Mutating a helical minibinder against a DUF4426 domain-containing protein

The starting design was a 73-residue minibinder that laid two helices across a largely hydrophobic face of its target, a DUF4426 domain-containing protein. Nothing was measured experimentally: all structures and binding effects are computational predictions.

Target sequence: MVAGFLTTAARAEQMVRYGDYQIHYIAFPSTFLQPEVAKALNIRRSKGIGVINVSVRKERPDGTTEPVSALVKGTATNQVEQQRVLDFQRVEERGGAYSLAQFLFTEGDPLRMDLEVWAEPGGRPFTVTFSTSLYPE

Starting binder sequence: NHLIILLESLLKMIQQARQKYEEKKQEIIEELGGDPNLDEILKEFRKESIKEFKKEMKKAFKELIKELKKEDQ

Modelled complex:
């Protein structure tokens, strides 16, 4: 349904829904991280390194959501069809579950992210595809 | 313990900044569409937006980290 929008597709989508699951995603330059935060996340701050975060939440009948510890796999593909595997790591603490991966980028060059998200062990993955262009400065 | 708080704050700040940026970018395009300098105007707007965001983020995280240290006492 959302994919059939005639509105501007230039808006970066940051959430896709599959049934009761919400898959939130965002990519940003590693240089947006404060040094102490990057160190805690085991992320190298560099103007050629980006970070992608995926957070899965499941809706409850009362309208609230809860975090889901999901497995995320994916690739980043540039405009000349060179593809690199994204190595996601989980970050889980009290009531939060996030999947993060670092990736190489060239300023302004689009990358297509193709993700598979397993919200339940042994289930079929949800797919998420989006494009992003990053500017570290 | 503090990692999730810092990550959630960062992600929220990035999301809000991008929404504001895209709204203003669209306004510029609507007002100046057809201007031969539009691309350069948008490039400068992007650079200033990122500079402003980094300043706001440094300030917010300095305050947040200060508050988290008080809880550790």
């Amino acid at each position: 349904m959302v994919a059939g929008f005639l509105t501007t597709a230039a808006r970066a989508e940051q959430m896709v829904r599959y049934g009761d699951y919400q898959i939130h995603y965002i990519a940003f330059p590693s240089t947006f991280l404060q040094p102490e935060v990057a160190k805690a996340l085991n992320i190298r701050r560099s103007k050629g390194i980006g970070v992608i975060n995926v957070s899965v939440r499941k809706e409850r009948p009362d309208g609230t959501t809860e975090p889901v510890s999901a497995l995320v796999k994916g690739t980043a593909t540039n405009q000349v069809e060179q593809q690199r595997v994204l190595d996601f790591q989980r970050v889980e603490e009290r009531g939060g579950a996030y999947s993060l991966a670092q990736f190489l980028f060239t300023e302004g060059d689009p990358l297509r992210m193709d993700l598979e998200v397993w919200a339940e062990p042994g289930g079929r993955p949800f797919t998420v595809t989006f494009s992003t262009s990053l500017y570290p400065e | 313990n503090h990692l999730i708080i810092l990550l959630e704050s960062l992600l929220k700040m990035i999301q809000q900044a991008r929404q504001k940026y895209e709204e203003k970018k669209q306004e510029i395009i609507e007002e100046l569409g057809g201007d031969p300098n539009l691309d350069e105007i948008l490039k400068e707007f992007r650079k200033e937006s990122i500079k402003e965001f980094k300043k706001e983020m440094k300030k917010a995280f300095k305050e947040l980290i200060k508050e988290l240290k008080k809880e550790d006492q």

On the binder's first helix, Leu3 and Leu6 met the target helix bearing Val37, Ala40 and Leu41. Binder Ile4, Leu7, Glu8 and Leu11 gathered around target Tyr98, while binder Leu10 and Ile14 covered target Phe28. On the second helix, Ile50, Phe53, Lys54 and Met57 surrounded target Phe32.

The first design changed binder leucine 11 to asparagine and arginine 18 to glutamate, and was predicted to keep about the same affinity. Leu11 had rested on target Phe28, Asn53 and Tyr98, whereas Asn11 touched target Ile26. Position 18 traded its hydrogen bond to the target backbone at Ala27 for one at Ala12, and reached target Phe5 and Arg11. Gains and losses may have cancelled, and the starting design was retained.

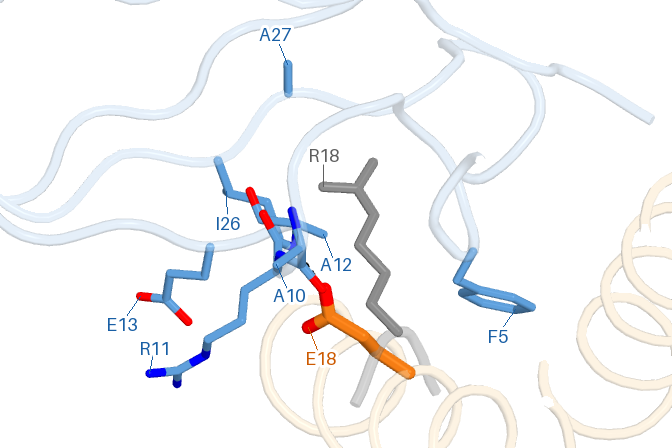
Arginine 18 to glutamate, with the old side chain in gray, the new one in orange, and target residues including Phe5, Arg11, Ala12 and Ala27 in blue. Throughout, dashed lines are the polar contacts of just the one model drawn; the description keeps to bonds found in a majority of the models.

Mutating binder arginine 18 to tyrosine sent predicted binding up from the starting design. Tyr18 preserved the hydrogen bond to the backbone of target Ala27 and also lay against target Ile26. Tyrosine probably suited this strand because it offers both a ring for packing and a hydroxyl for hydrogen bonding. This became the best design so far, and Tyr18 was carried forward.

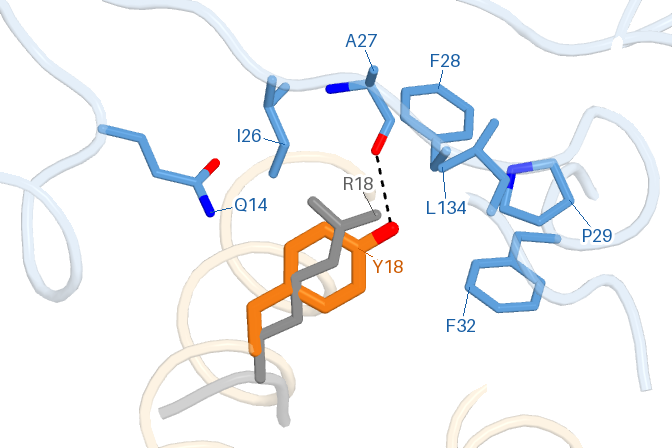
Arginine 18 to tyrosine, beside target Ile26, Ala27 and Phe28.

Following tyrosine 18 to phenylalanine and isoleucine 50 to leucine, the binder was predicted to bind more weakly. Lacking the hydroxyl, Phe18 lost the bond to target Ala27 and left target Ile26 for Gln14. Binder Leu50 kept target Phe32 and Glu137 but lost Tyr135. Either loss could have mattered, and neither mutation was kept.

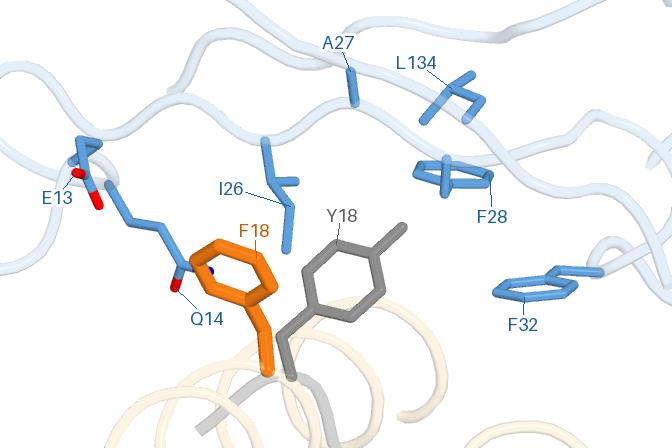
Tyrosine 18 to phenylalanine, near target Gln14, Ile26 and Ala27.

Against the best design so far, the leucine 11 to glycine variant lost heavily on predicted affinity. No reliable binding arrangement emerged, so there were no new contacts to examine. Glycine removed the side chain that had covered target Phe28, Asn53 and Tyr98, and it also tends to destabilize helices. Since asparagine had been tolerated here in a paired change, the position may have needed a side chain more than it needed leucine specifically.

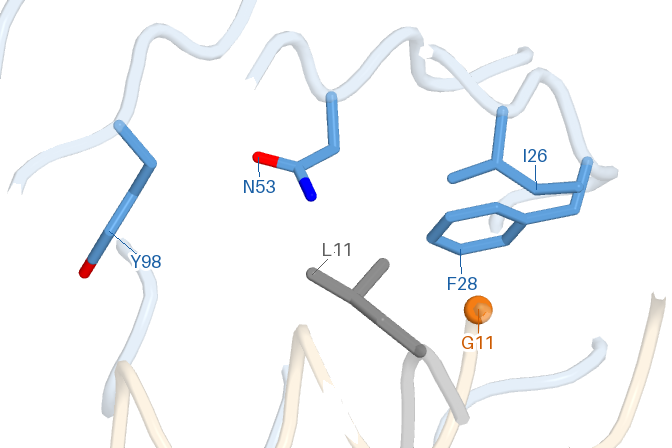
Leucine 11 to glycine, facing target Ile26, Phe28, Asn53 and Tyr98.

The design with tyrosine 18 to leucine and phenylalanine 61 to leucine was modelled as a worse binder than the best so far. Leu18 only grazed target Gln14, giving up both the packing on target Ile26 and the bond to Ala27. Binder Leu61 still met target Gln34 but no longer reached Val37. Both smaller side chains covered less of the target, so the decline could not be assigned to just one.

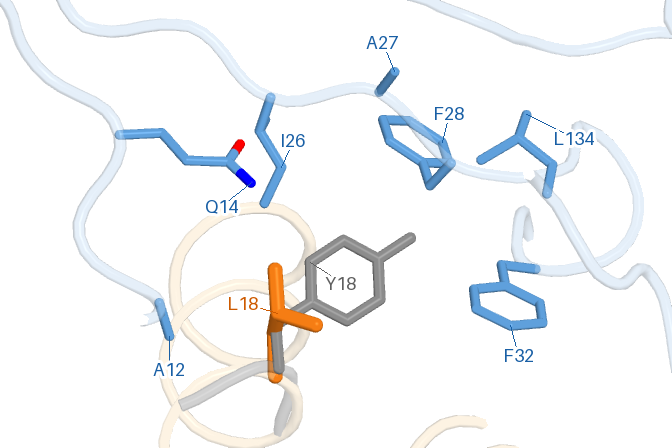
Tyrosine 18 to leucine, near target Gln14, Ile26 and Ala27.

With glutamate 22 to methionine and phenylalanine 53 to glycine, predicted binding weakened sharply. The binder could not be placed on the target with confidence. Its Glu22 had made no consistent contact, whereas its Phe53 had leaned on target Phe32. Losing that ring and putting glycine into a helix was the likelier cause, although the mutations were not tested separately.

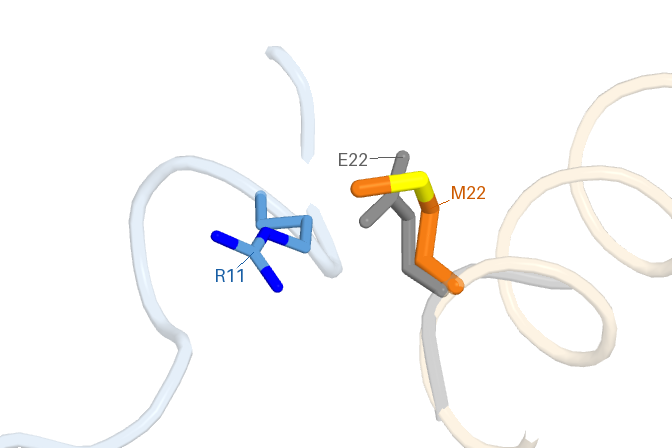
Glutamate 22 to methionine, with the variant overlaid on the earlier design's pose near target Arg11.

The variant carrying methionine 57 to serine and phenylalanine 61 to histidine gained predicted affinity. Position 57 exchanged packing on target Phe32 for a hydrogen bond from its own backbone to target Gln34. Binder His61 stayed on target Gln34, left Val37, and both touched and hydrogen-bonded to Glu36. Polar side chains plausibly fitted this polar rim better than hydrophobic ones. The pair shared the credit and joined Tyr18 in the new best design so far.

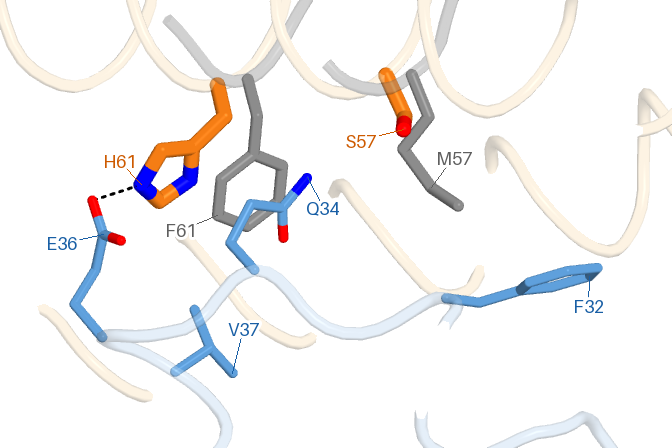
Methionine 57 to serine and phenylalanine 61 to histidine, alongside target Phe32, Gln34, Glu36 and Val37.

Serine 49 to asparagine and isoleucine 50 to leucine on the binder took computed binding far below that of the best design so far. Asn49 lost serine's light touch on target Phe5, and Leu50 lost target Phe5 and Tyr135. The whole binder shifted, drawing its Leu3 away from target Ala40 and Leu41. Both designs containing Leu50 had lost target Tyr135, suggesting that isoleucine's branching mattered, though neither isolated it.

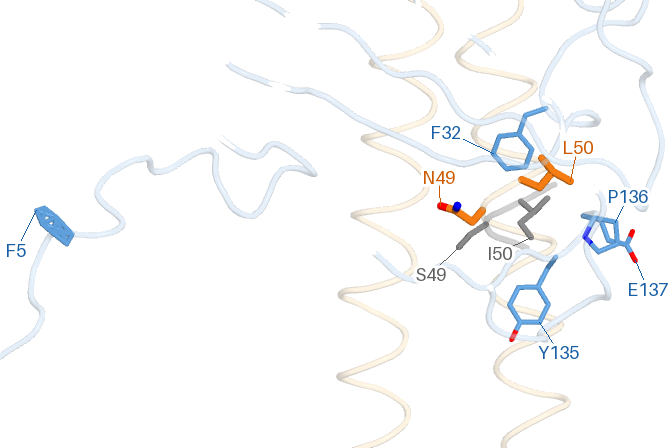
Serine 49 to asparagine and isoleucine 50 to leucine, near target Phe5, Phe32, Tyr135 and Glu137.

After leucine 6 to asparagine and tyrosine 18 to methionine, the binder was expected to bind much more weakly. In the best design so far, Tyr18 bonded to the target backbone at Phe5 as well as Ala27, and nestled against target Phe5, Leu6 and Ile26. Met18 retained only the Ile26 contact. The binder's polar Asn6 abandoned the hydrophobic target Val37, and the binder moved, perhaps because its first helix had loosened at two separate points.

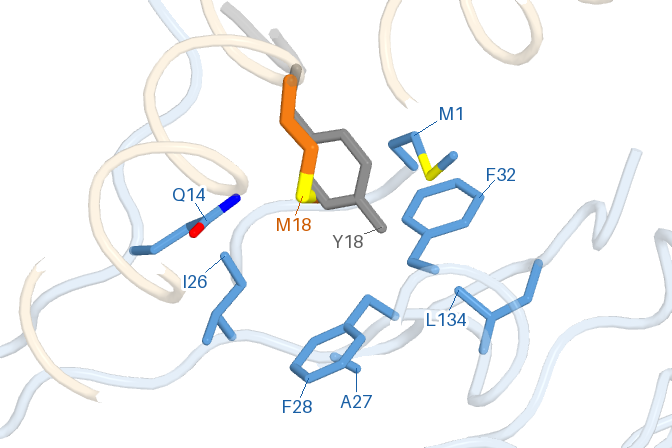
Tyrosine 18 to methionine, beside target Ile26, Ala27 and Phe28.

Against the best design so far, the asparagine 1 to serine variant roughly tied on predicted affinity. Either residue merely brushed target Glu93 from the binder's tip, so exchanging one small polar side chain for another probably changed little. Asn1 stayed.

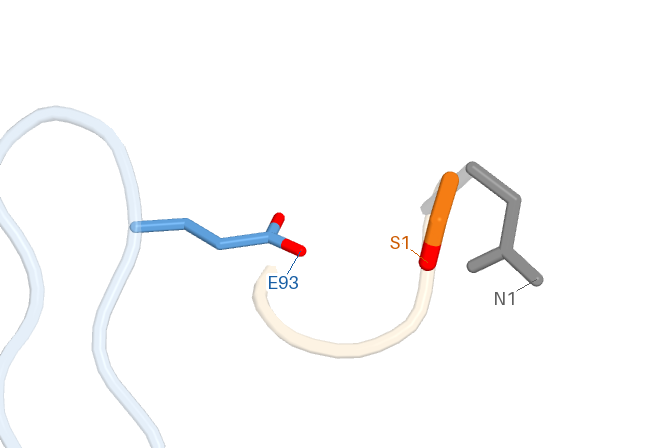
Asparagine 1 to serine, next to target Glu93.

The leucine 7 to isoleucine variant was predicted to be a worse binder than the best design so far. Ile7 kept target Tyr98 but swapped target Leu100 for Leu41. Nearby, binder Glu8 lost its hydrogen bond to target Tyr98, and binder Leu11 lost contact with the same ring. Moving the side chain's branch closer to the backbone apparently disturbed the whole cluster, even with size unchanged.

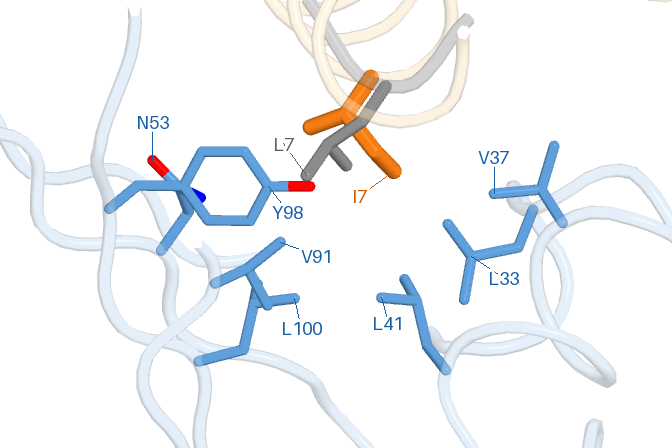
Leucine 7 to isoleucine, among target Leu41, Tyr98 and Leu100.

With leucine 10 to alanine and serine 49 to valine, modelled binding held about steady. Ala10 only skimmed target Leu33, where leucine had packed, and Val49 made no lasting contact. Binder Ser57 still bonded to target Gln34, though no longer through its own backbone. The bulk of binder Leu10 seemed dispensable in this pairing, but neither mutation was carried forward.

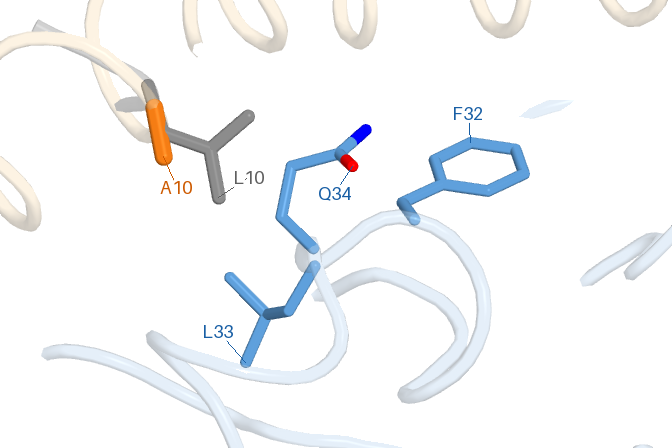
Leucine 10 to alanine, near target Phe32, Leu33 and Gln34.

The variant with leucine 7 to phenylalanine and phenylalanine 53 to aspartate lost a great deal of predicted affinity. Phe7 reached target Leu33, Val37 and Leu41 and kept Leu100, but left Tyr98. Binder Asp53 offered a charge where a ring had met target Phe32, and that contact disappeared. Wider contact at position 7 did not rescue the design, and either mutation may have contributed to the drop.

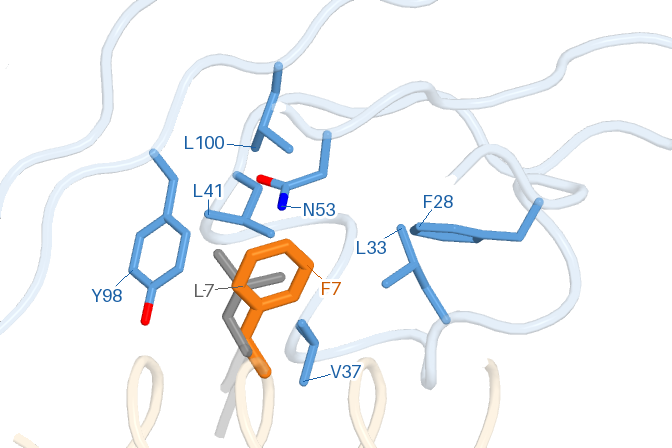
Leucine 7 to phenylalanine, among target Leu33, Val37, Leu41, Tyr98 and Leu100.

Tyrosine 18 to phenylalanine and arginine 46 to serine on the binder sent predicted binding steeply down from the best design so far. Phe18 found hydrophobic neighbors in target Ile26, Phe28, Pro29, Phe32 and Leu134, but the hydrogen bonds to the target backbone were gone and the binder changed position. Its Ser46 still touched target Tyr135, as arginine had. This again pointed to the tyrosine hydroxyl, without excluding a cost from the shorter side chain at 46.

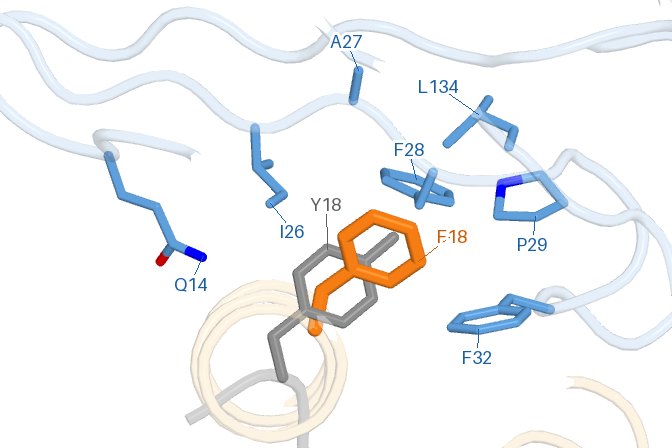
Tyrosine 18 to phenylalanine, with target Ile26, Ala27, Phe28, Pro29, Phe32 and Leu134.

Following alanine 17 to leucine, the binder was computed to bind about as strongly as before. Ala17 had scarcely reached target Phe5, while Leu17 settled against target Phe32. That ring was already well covered, which may explain why more packing added little. Ala17 was retained.

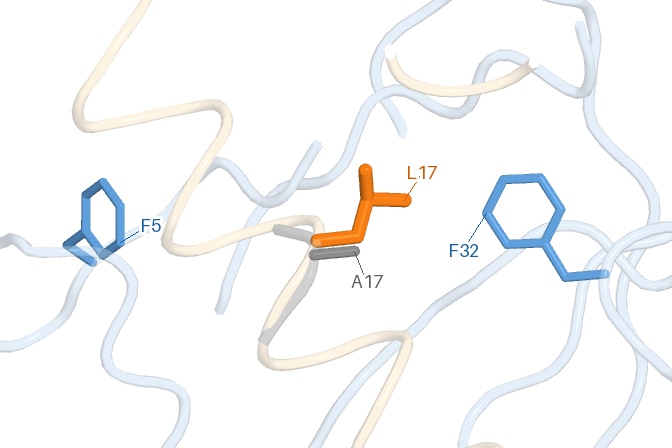
Alanine 17 to leucine, near target Phe5 and Phe32.

Against the best design so far, the variant with arginine 46 to lysine and lysine 54 to glutamate lost by a wide margin on predicted affinity. Lys46 no longer held target Tyr135. Binder Glu54 lost both the packing on target Phe32 and the hydrogen bond to the backbone of target Pro136, and the binder shifted. Glutamate cannot donate that bond and may have been repelled by target Glu137, although its effect could not be separated from that of Lys46.

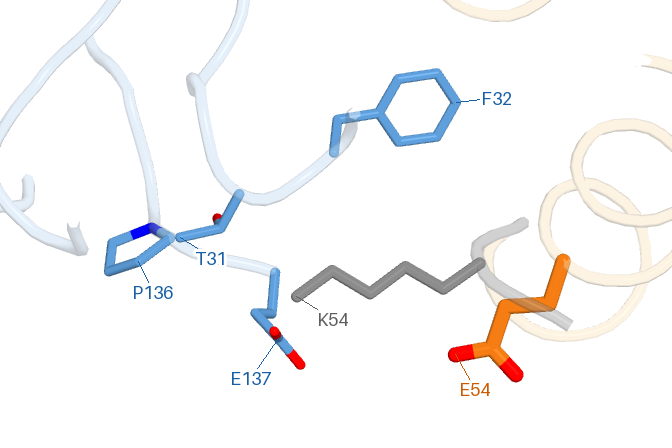
Lysine 54 to glutamate, beside target Thr31, Phe32, Pro136 and Glu137.

The best design overall carried arginine 18 to tyrosine, methionine 57 to serine and phenylalanine 61 to histidine. It was predicted to bind better than the starting design, and its interface was modelled with confidence.

Final binder sequence: NHLIILLESLLKMIQQAYQKYEEKKQEIIEELGGDPNLDEILKEFRKESIKEFKKESKKAHKELIKELKKEDQ

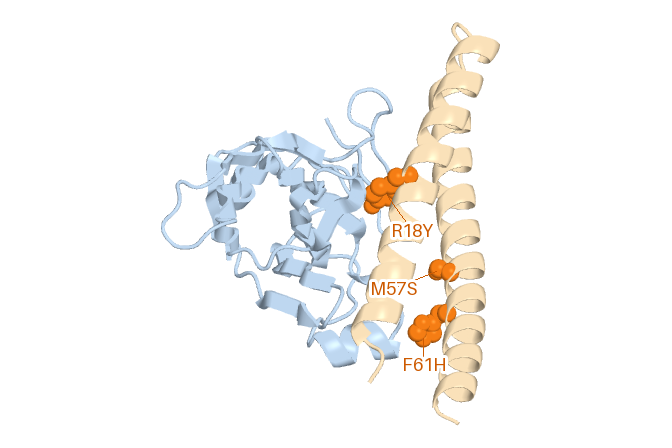
The final complex, with the target in pale blue, the binder in pale orange, and the side chains that differ from the start as orange spheres.

For this target, the predictions favor a hydrophobic center with hydrogen bonds at its edges. On the binder's first helix, that means aliphatic side chains at 3, 4, 6, 7, 11 and 14, with leucine preferred over isoleucine at 7, and a tyrosine at 18 that both packs and bonds to the target backbone. On the second helix, they favor Ile50, Phe53 and Lys54 around target Phe32, Arg46 beside target Tyr135, and the polar Ser57 and His61 toward target Gln34 and Glu36, although all the evidence on this helix came from paired mutations.

Binder positions 1, 10 and 17 appeared more forgiving. The predictions argue against glycine at 11 and, less directly, against glycine or aspartate at 53, asparagine at 6, leucine at 50, a negative charge at 54, and purely hydrophobic replacements for Tyr18.